# Designing a minibinder for a nucleoside 2-deoxyribosyltransferase

The target is a nucleoside 2-deoxyribosyltransferase from Azonexus caeni. The site is mostly helical, spanning residues between Tyr67 and Lys79 and between Ser109 and Asn124, with Ala65, Phe106 and Ser107 in loops.

Target sequence: MKVFLGGTCNESTWRAHLIPELEEAGIEYFNPVREDYGREHQEEEIRQREEACDVLLYVLTPEIAGYLSIAEAVEDSIKRPAKTVFSVCQEVNMHADGGGVTTLEFSESQWRSLQAVGAMVTRNGAQFVAFGDIVSACRKVEPTMSGNCRPVRVE

Starting binder, 87 residues: GEDEEDEELEEELEELIEELAEKTGKSEETVKKAAEIVLKESGGDYSLAIAAAEYLDEYPEDFDEDDPEAGLMLFMAWAAQNDAKNN

The predicted pose of the binder on its target:
Amino acid sequence: MKVFLGGTCNESTWRAHLIPELEEAGIEYFNPVREDYGREHQEEEIRQREEACDVLLYVLTPEIAGYLSIAEAVEDSIKRPAKTVFSVCQEVNMHADGGGVTTLEFSESQWRSLQAVGAMVTRNGAQFVAFGDIVSACRKVEPTMSGNCRPVRVE
Amino acid sequence: GEDEEDEELEEELEELIEELAEKTGKSEETVKKAAEIVLKESGGDYSLAIAAAEYLDEYPEDFDEDDPEAGLMLFMAWAAQNDAKNN
Repeated sequence: MKVFLGGTCNESTWRAHLIPELEEAGIEYFNPVREDYGREHQEEEIRQREEACDVLLYVLTPEIAGYLSIAEAVEDSIKRPAKTVFSVCQEVNMHADGGGVTTLEFSESQWRSLQAVGAMVTRNGAQFVAFGDIVSACRKVEPTMSGNCRPVRVE
Repeated sequence: GEDEEDEELEEELEELIEELAEKTGKSEETVKKAAEIVLKESGGDYSLAIAAAEYLDEYPEDFDEDDPEAGLMLFMAWAAQNDAKNN
């Protein structure tokens, strides 16, 4: 099973929190975040999103609004609903070297909008789950690449 | 060719912003700010900015003057849904 780690990219930390859980569960992943993003990386990202990954995960966190990730999650919830998992974190804690903690949050209006997006994703047949439930959501998806050496016969 | 289309679309967007501000009672500055966010995020797509302004006109309750990004989240979801269903 391989998971596409879509979602908030800029300065976000959610991938660093999720990756250890995926590794403990024996789940592979593709991280599209690159410092030297170019045409070759764009083509590889498309291949991973459309062909290689069994789960298309989109996580939004409040560092940015995440418009592209919203569009991608909704698109995949229509085209690939069985593979699509959407999650939104209302807040994140930022830890400073001095031991201080700063919390970033979606505004109340943004949070309501993102819940409505989650409802849309759900109506399209995809999963809208809490961040802590992502591994469980991934396990509900049937792998087509890594776990299936024999295709299902069609009558 | 696209430069000429962009100039026409820019004029259309400016007219729409003025119309929306008058119709809704919201400030032109706030409506313009929402359009500018879309232009920045789309790499200068005036057609998308016009679509966002039209969405906010149709669903003014989704538009928070203090946080225009909240309404734009709904617009982006709506636009992606319509595009995916038609393609």

All structures and outcomes here come from computer modelling, with nothing measured in the lab. Each mutant is built on and compared with the best design so far, called the reference. Changes are always to the binder.

## Glu69Leu + Ala77Ser

Binder Glu69 hydrogen-bonds to and rests against target Tyr67, while Ala77 touches target Val117 and Met120. Is this pair a predicted gain, loss or wash?

Prediction: Loss.

Leu69 trades Tyr67 for target Ala65, which binder Met73 stops touching. Ser77 keeps its neighbors, but its hydroxyl may suit that greasy patch poorly.

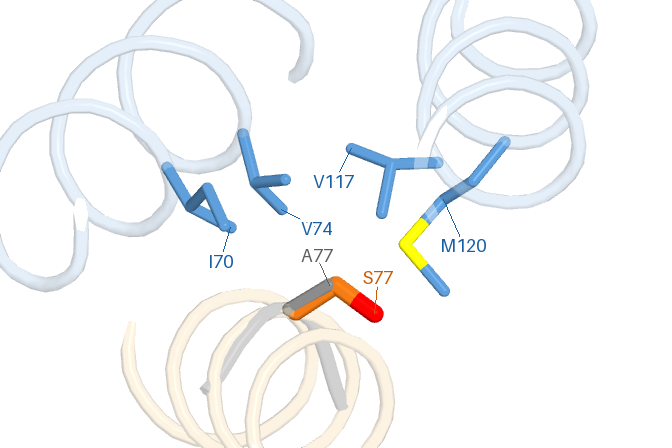
Ala77Ser beside target Ile70, Val74, Val117 and Met120, with the old side chain gray, the new one orange and target residues blue. Throughout, dashed lines are the polar contacts of just the one model drawn; only those that persist from model to model count as bonds in the text.

## Ile37Met + Ala77Leu

Binder Ile37 leans on target Tyr67, and Ala77 faces target Val117 and Met120. Does the model expect stronger binding than the reference?

Prediction: No, binding weakens sharply.

No reliable bound structure emerges. Leucine may be too large for position 77, though Met37 could share the blame.

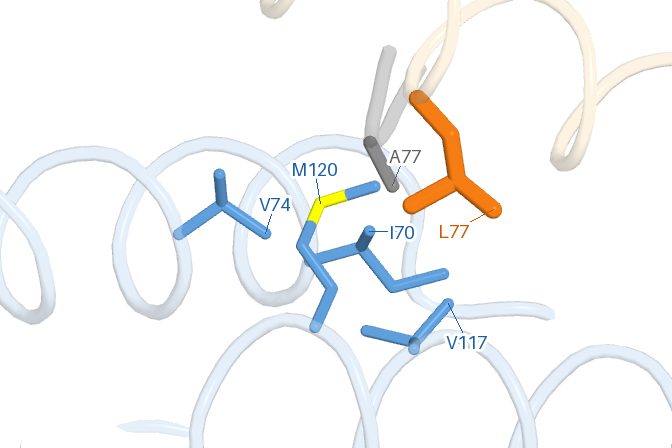
Ala77Leu, laid onto the earlier design's pose, near target Ile70, Val74, Val117 and Met120.

## Asp64Gln + Leu72Asn

Binder Asp64 hydrogen-bonds to target Ser109, and Leu72 sits against target Tyr67. How does this mutant alter modelled binding?

Prediction: It erodes binding.

Gln64 only grazes target Ser109 and Arg112. Asn72 hydrogen-bonds to Tyr67, but binder Glu69 loses that tyrosine, and binder Asp67 loses its bond to target Gln110. The new bond probably cannot repay the disrupted polar network.

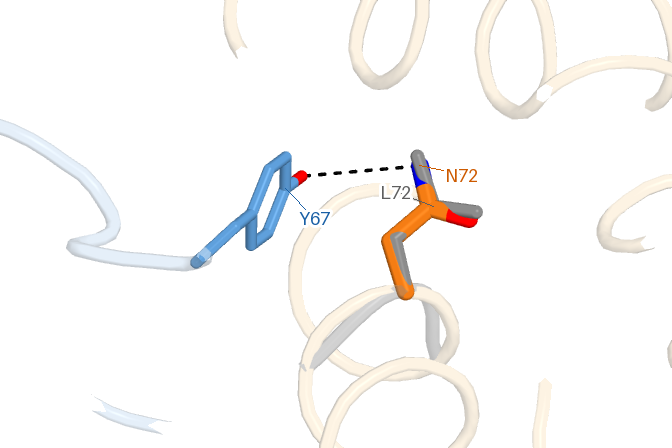
Leu72Asn beside target Tyr67.

## Asp67Glu + Glu69Phe + Ala70Val + Gly71Gln

Binder Asp67 hydrogen-bonds to target Ser107 and Gln110, and Glu69 to target Tyr67. Ala70 nestles against target Ser109 and Gln110, with a backbone hydrogen bond to Ser113, which binder Gly71 just brushes. Do these changes cost any predicted binding?

Prediction: Yes, a great deal.

The model cannot place the binder with confidence. Every replacement is larger, suggesting crowding, but no single culprit can be named.

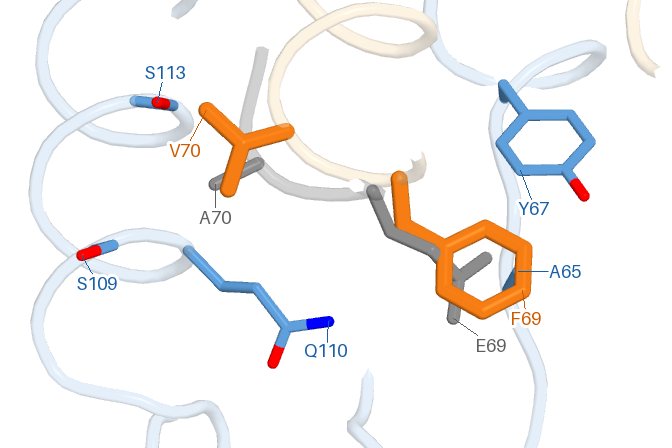
Ala70Val and Glu69Phe near target Ala65, Tyr67, Ser109, Gln110 and Ser113.

## Glu69Ala + Leu72Val

Binder Glu69 and Leu72 both touch target Tyr67, the glutamate also through a hydrogen bond. Which way should predicted affinity move?

Prediction: Upward; affinity likely rises.

The hydrogen bond goes, but both new residues touch Tyr67, and binder Met73 now joins them. Smaller nonpolar side chains may let the ring settle more comfortably. This mutant becomes the reference.

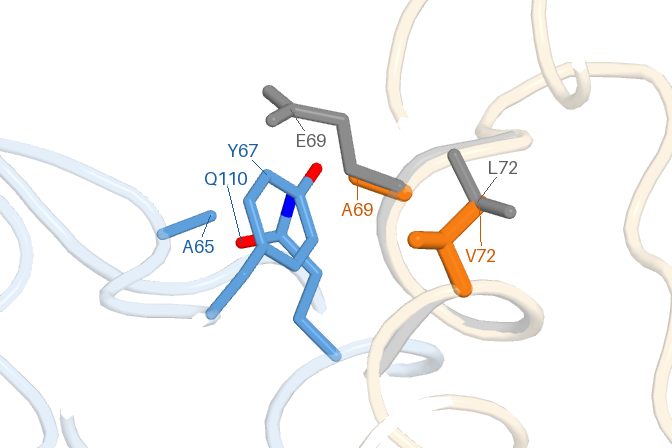
Glu69Ala and Leu72Val near target Ala65, Tyr67 and Gln110.

## Asp67Glu + Ala69Met + Ala70Val + Ala80Phe

Binder Asp67 bonds to target Ser107 and Gln110. Ala69 meets target Tyr67, Ala70 meets target Ser109, Gln110 and Ser113, and Ala80 meets target Ala71 and Val74. Does the model call this a gain, loss or wash?

Prediction: A large loss.

There is no trustworthy complex to inspect. Alanines allow helices to approach closely, and enlarging several at once may hold the partners apart.

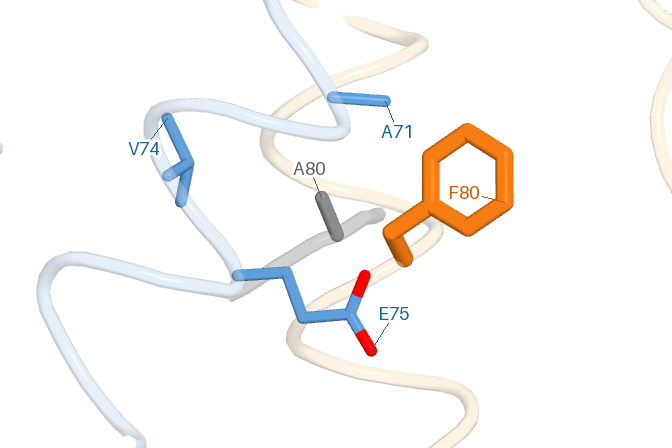
Ala80Phe, laid onto the earlier design's pose, near target Ala71, Val74 and Glu75.

## Glu11Lys + Lys26Phe

Neither binder Glu11, in the first helix, nor Lys26, in a loop, touches the target consistently. Is binding predicted to beat the reference?

Prediction: Yes, binding strengthens.

The replacements make no lasting target contact either, so the interface offers no explanation. Both carry forward.

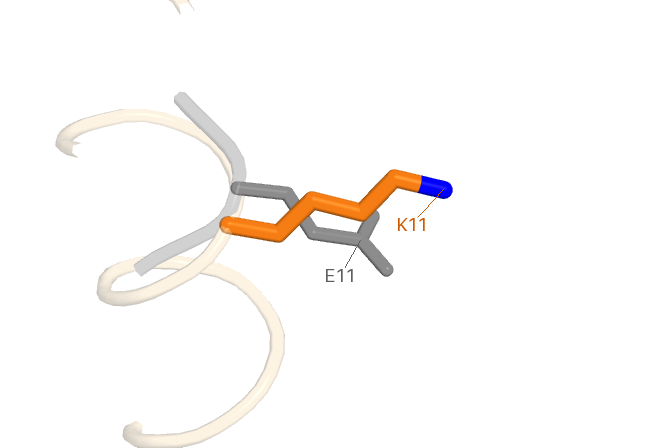
Glu11Lys, with no target residue close enough to draw.

## Glu41Asp + Ala70Glu

Binder Glu41 lies against target Tyr67, and Ala70 against target Ser109, Gln110 and Ser113. What happens to computed binding?

Prediction: It erodes severely.

Asp41 keeps Tyr67 and adds a hydrogen bond to the backbone of target Leu68. Glu70, however, loses Gln110, while binder Asp64 lets go of Ser109 and binder Asp67 loses its bond to target Ser107. A long, charged side chain at 70 plausibly displaces this acidic loop.

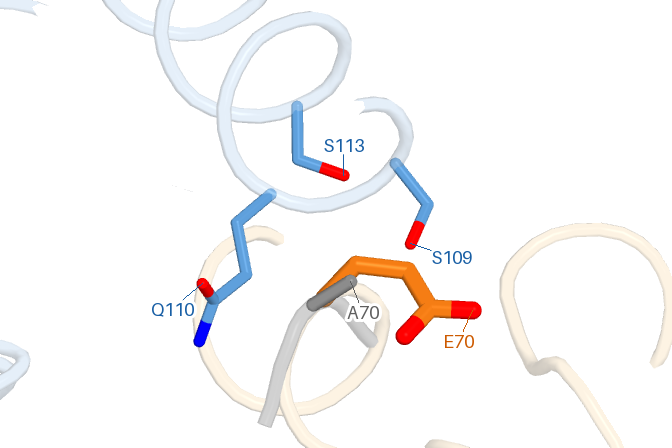
Ala70Glu beside target Ser109, Gln110 and Ser113.

## Ala69Lys + Leu74Phe

Binder Ala69 touches target Tyr67, and Leu74 rests on target Ser113. Is there a predicted cost to binding?

Prediction: Yes, a heavy one.

Lys69 still reaches Tyr67, but Phe74 shifts to target Ala116 and Met120, and binder Met73 loses Ser113. The added bulk at either position may unseat the helix.

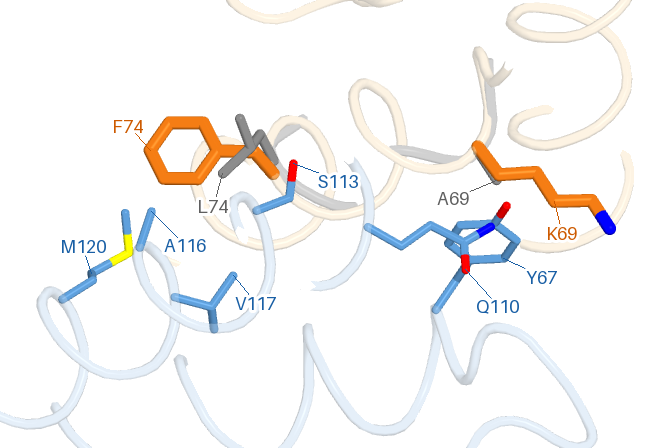
Leu74Phe and Ala69Lys near target Tyr67, Gln110, Ser113, Ala116, Val117 and Met120.

## Gly1Asn + Leu20Val + Lys32Arg + Leu56Ile

These binder positions lie at the N-terminus and in the first three helices, all without regular target contact. In which direction does modelled affinity shift?

Prediction: Upward.

The new residues also stay off the interface. A subtle effect on the binder's fold is possible, but the contacts reveal no cause. This mutant is the new reference.

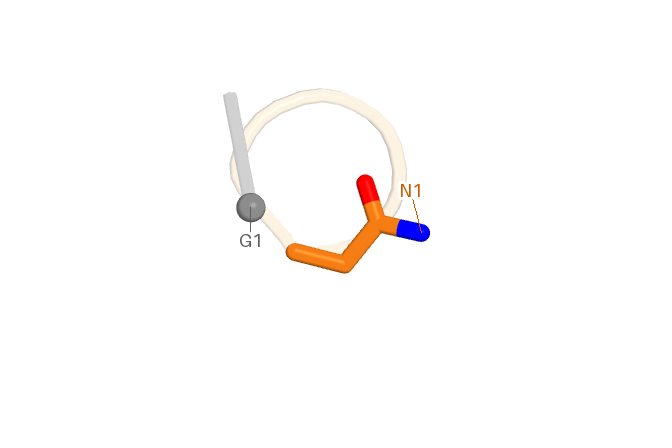
Gly1Asn, with no target residue within drawing range.

## Lys23Glu + Ile50Val

Binder Lys23, in the first helix, and Ile50, in the third, have no persistent target partners. Should we expect a gain, loss or wash?

Prediction: Wash.

Neither the reversed charge nor the trimmed side chain engages the target. The reference stays.

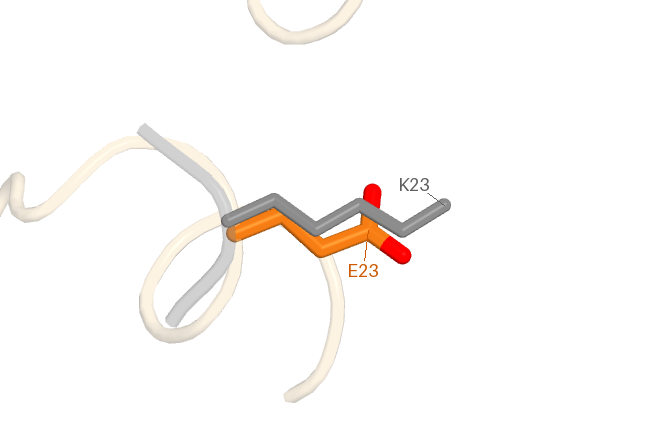
Lys23Glu, with no target residue near enough to show.

## Asp3Glu + Glu12Leu

Both residues sit in the binder's first helix, without steady target contact. Does this pair strengthen predicted binding?

Prediction: No, it roughly matches the reference.

Both positions remain off the interface. Binder Gln81 picks up target Val74 without evident benefit, and the changes are dropped.

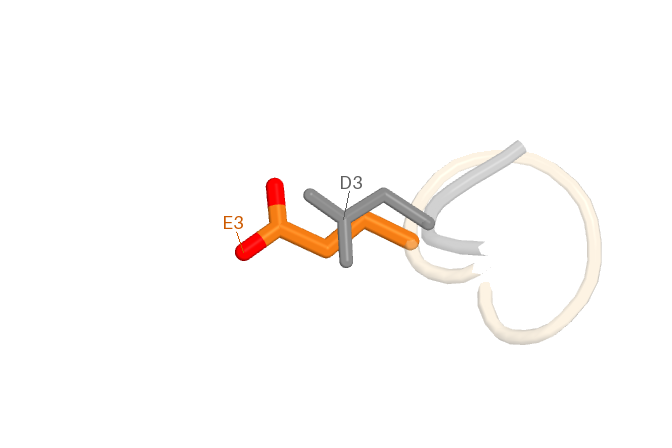
Asp3Glu, with no target residue close enough to appear.

## Phe63Ile + Asn82Gln

Binder Phe63, in a loop, and Asn82, in the fourth helix, neighbor interface residues but make no stable target contact themselves. How does modelled binding respond?

Prediction: It stays about as is.

Neither replacement gains a partner, perhaps because both preserve the original chemical character. The reference is kept.

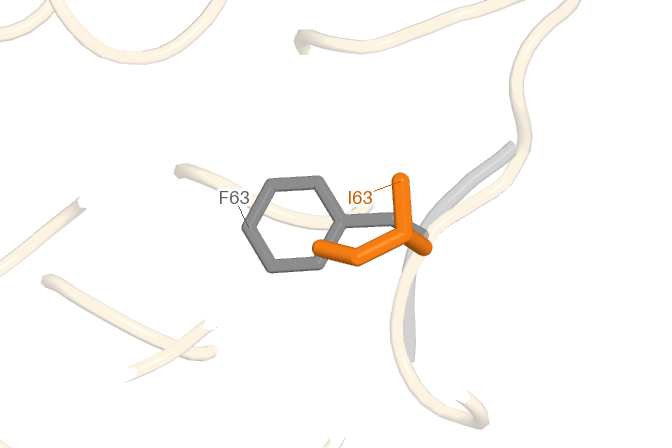
Phe63Ile, with no target residue close enough to draw.

## Glu41Leu + Leu74Asn

Binder Glu41 contacts target Tyr67, and Leu74 contacts target Ser113. Do we pay anything in predicted binding?

Prediction: Yes, much of it is lost.

Both contacts survive, and Asn74 even hydrogen-bonds to Ser113, so the contacts alone do not explain the drop. Asparagine is a poorer helix former and costlier to bury than leucine, though Leu41 may also contribute.

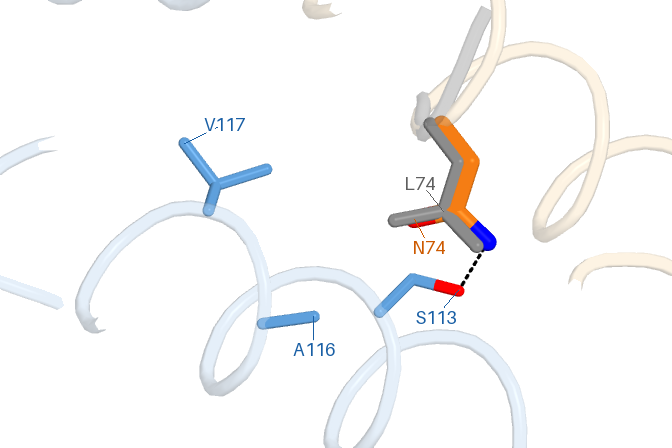
Leu74Asn near target Ser113, Ala116 and Val117.

## Ile37Met + Trp78Ile

Binder Ile37 presses on target Tyr67, while Trp78 only skims target Met120. Where does predicted affinity go?

Prediction: Downward.

Both replacements keep those partners. Binder Ala69 gains target Gln110 as binder Asp67 stops packing against it, and binder Lys85 reaches target Ile78. Flexible methionine may support the tyrosine less well than isoleucine, but its effect cannot be separated from losing tryptophan.

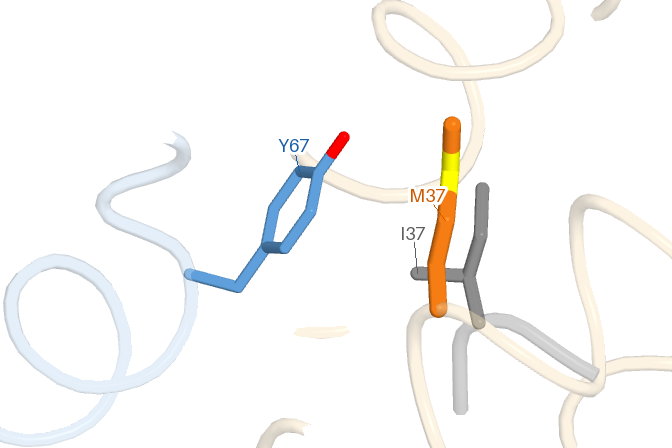
Ile37Met beside target Tyr67.

## The final design

The best design carries Gly1Asn + Glu11Lys + Leu20Val + Lys26Phe + Lys32Arg + Leu56Ile + Glu69Ala + Leu72Val. It is predicted to bind far better than the start, with a confidently modelled interface.

Final sequence: NEDEEDEELEKELEELIEEVAEKTGFSEETVRKAAEIVLKESGGDYSLAIAAAEYIDEYPEDFDEDDPAAGVMLFMAWAAQNDAKNN

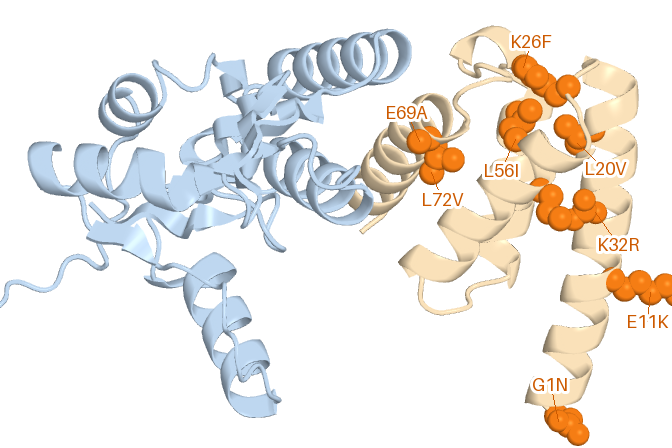
The final complex, with the target pale blue, the binder pale orange and side chains that differ from the start as orange spheres.

## What this target wants

The predictions favor a closely fitting, largely nonpolar fourth helix. Binder Met73, never varied, sits at its center, reaching target Ala65, Tyr67, Ile70, Phe106, Gln110, Ser113 and Leu114. Binder Ile37, Glu41, Val72 and Met76 surround target Tyr67, and Leu74 covers target Ser113.

Polar contacts flank this core. Binder Asp64 and Asp67 hydrogen-bond to target Ser109, Ser107 and Gln110. At the other end, binder Gln81 bonds to target Asn124, and Ala84 meets target Glu75 and Ile78.

The model prefers alanine at binder positions 69, 70, 77 and 80, a compact nonpolar residue at 72, and leucine at 74. It disfavors mutants that enlarge those alanines, lengthen the loop aspartates or put asparagine at 72 or 74, even when a new hydrogen bond forms. Positions outside the interface are also worth exploring, since some improve predicted binding. Because the changes always come in groups, these preferences for individual positions remain inferences.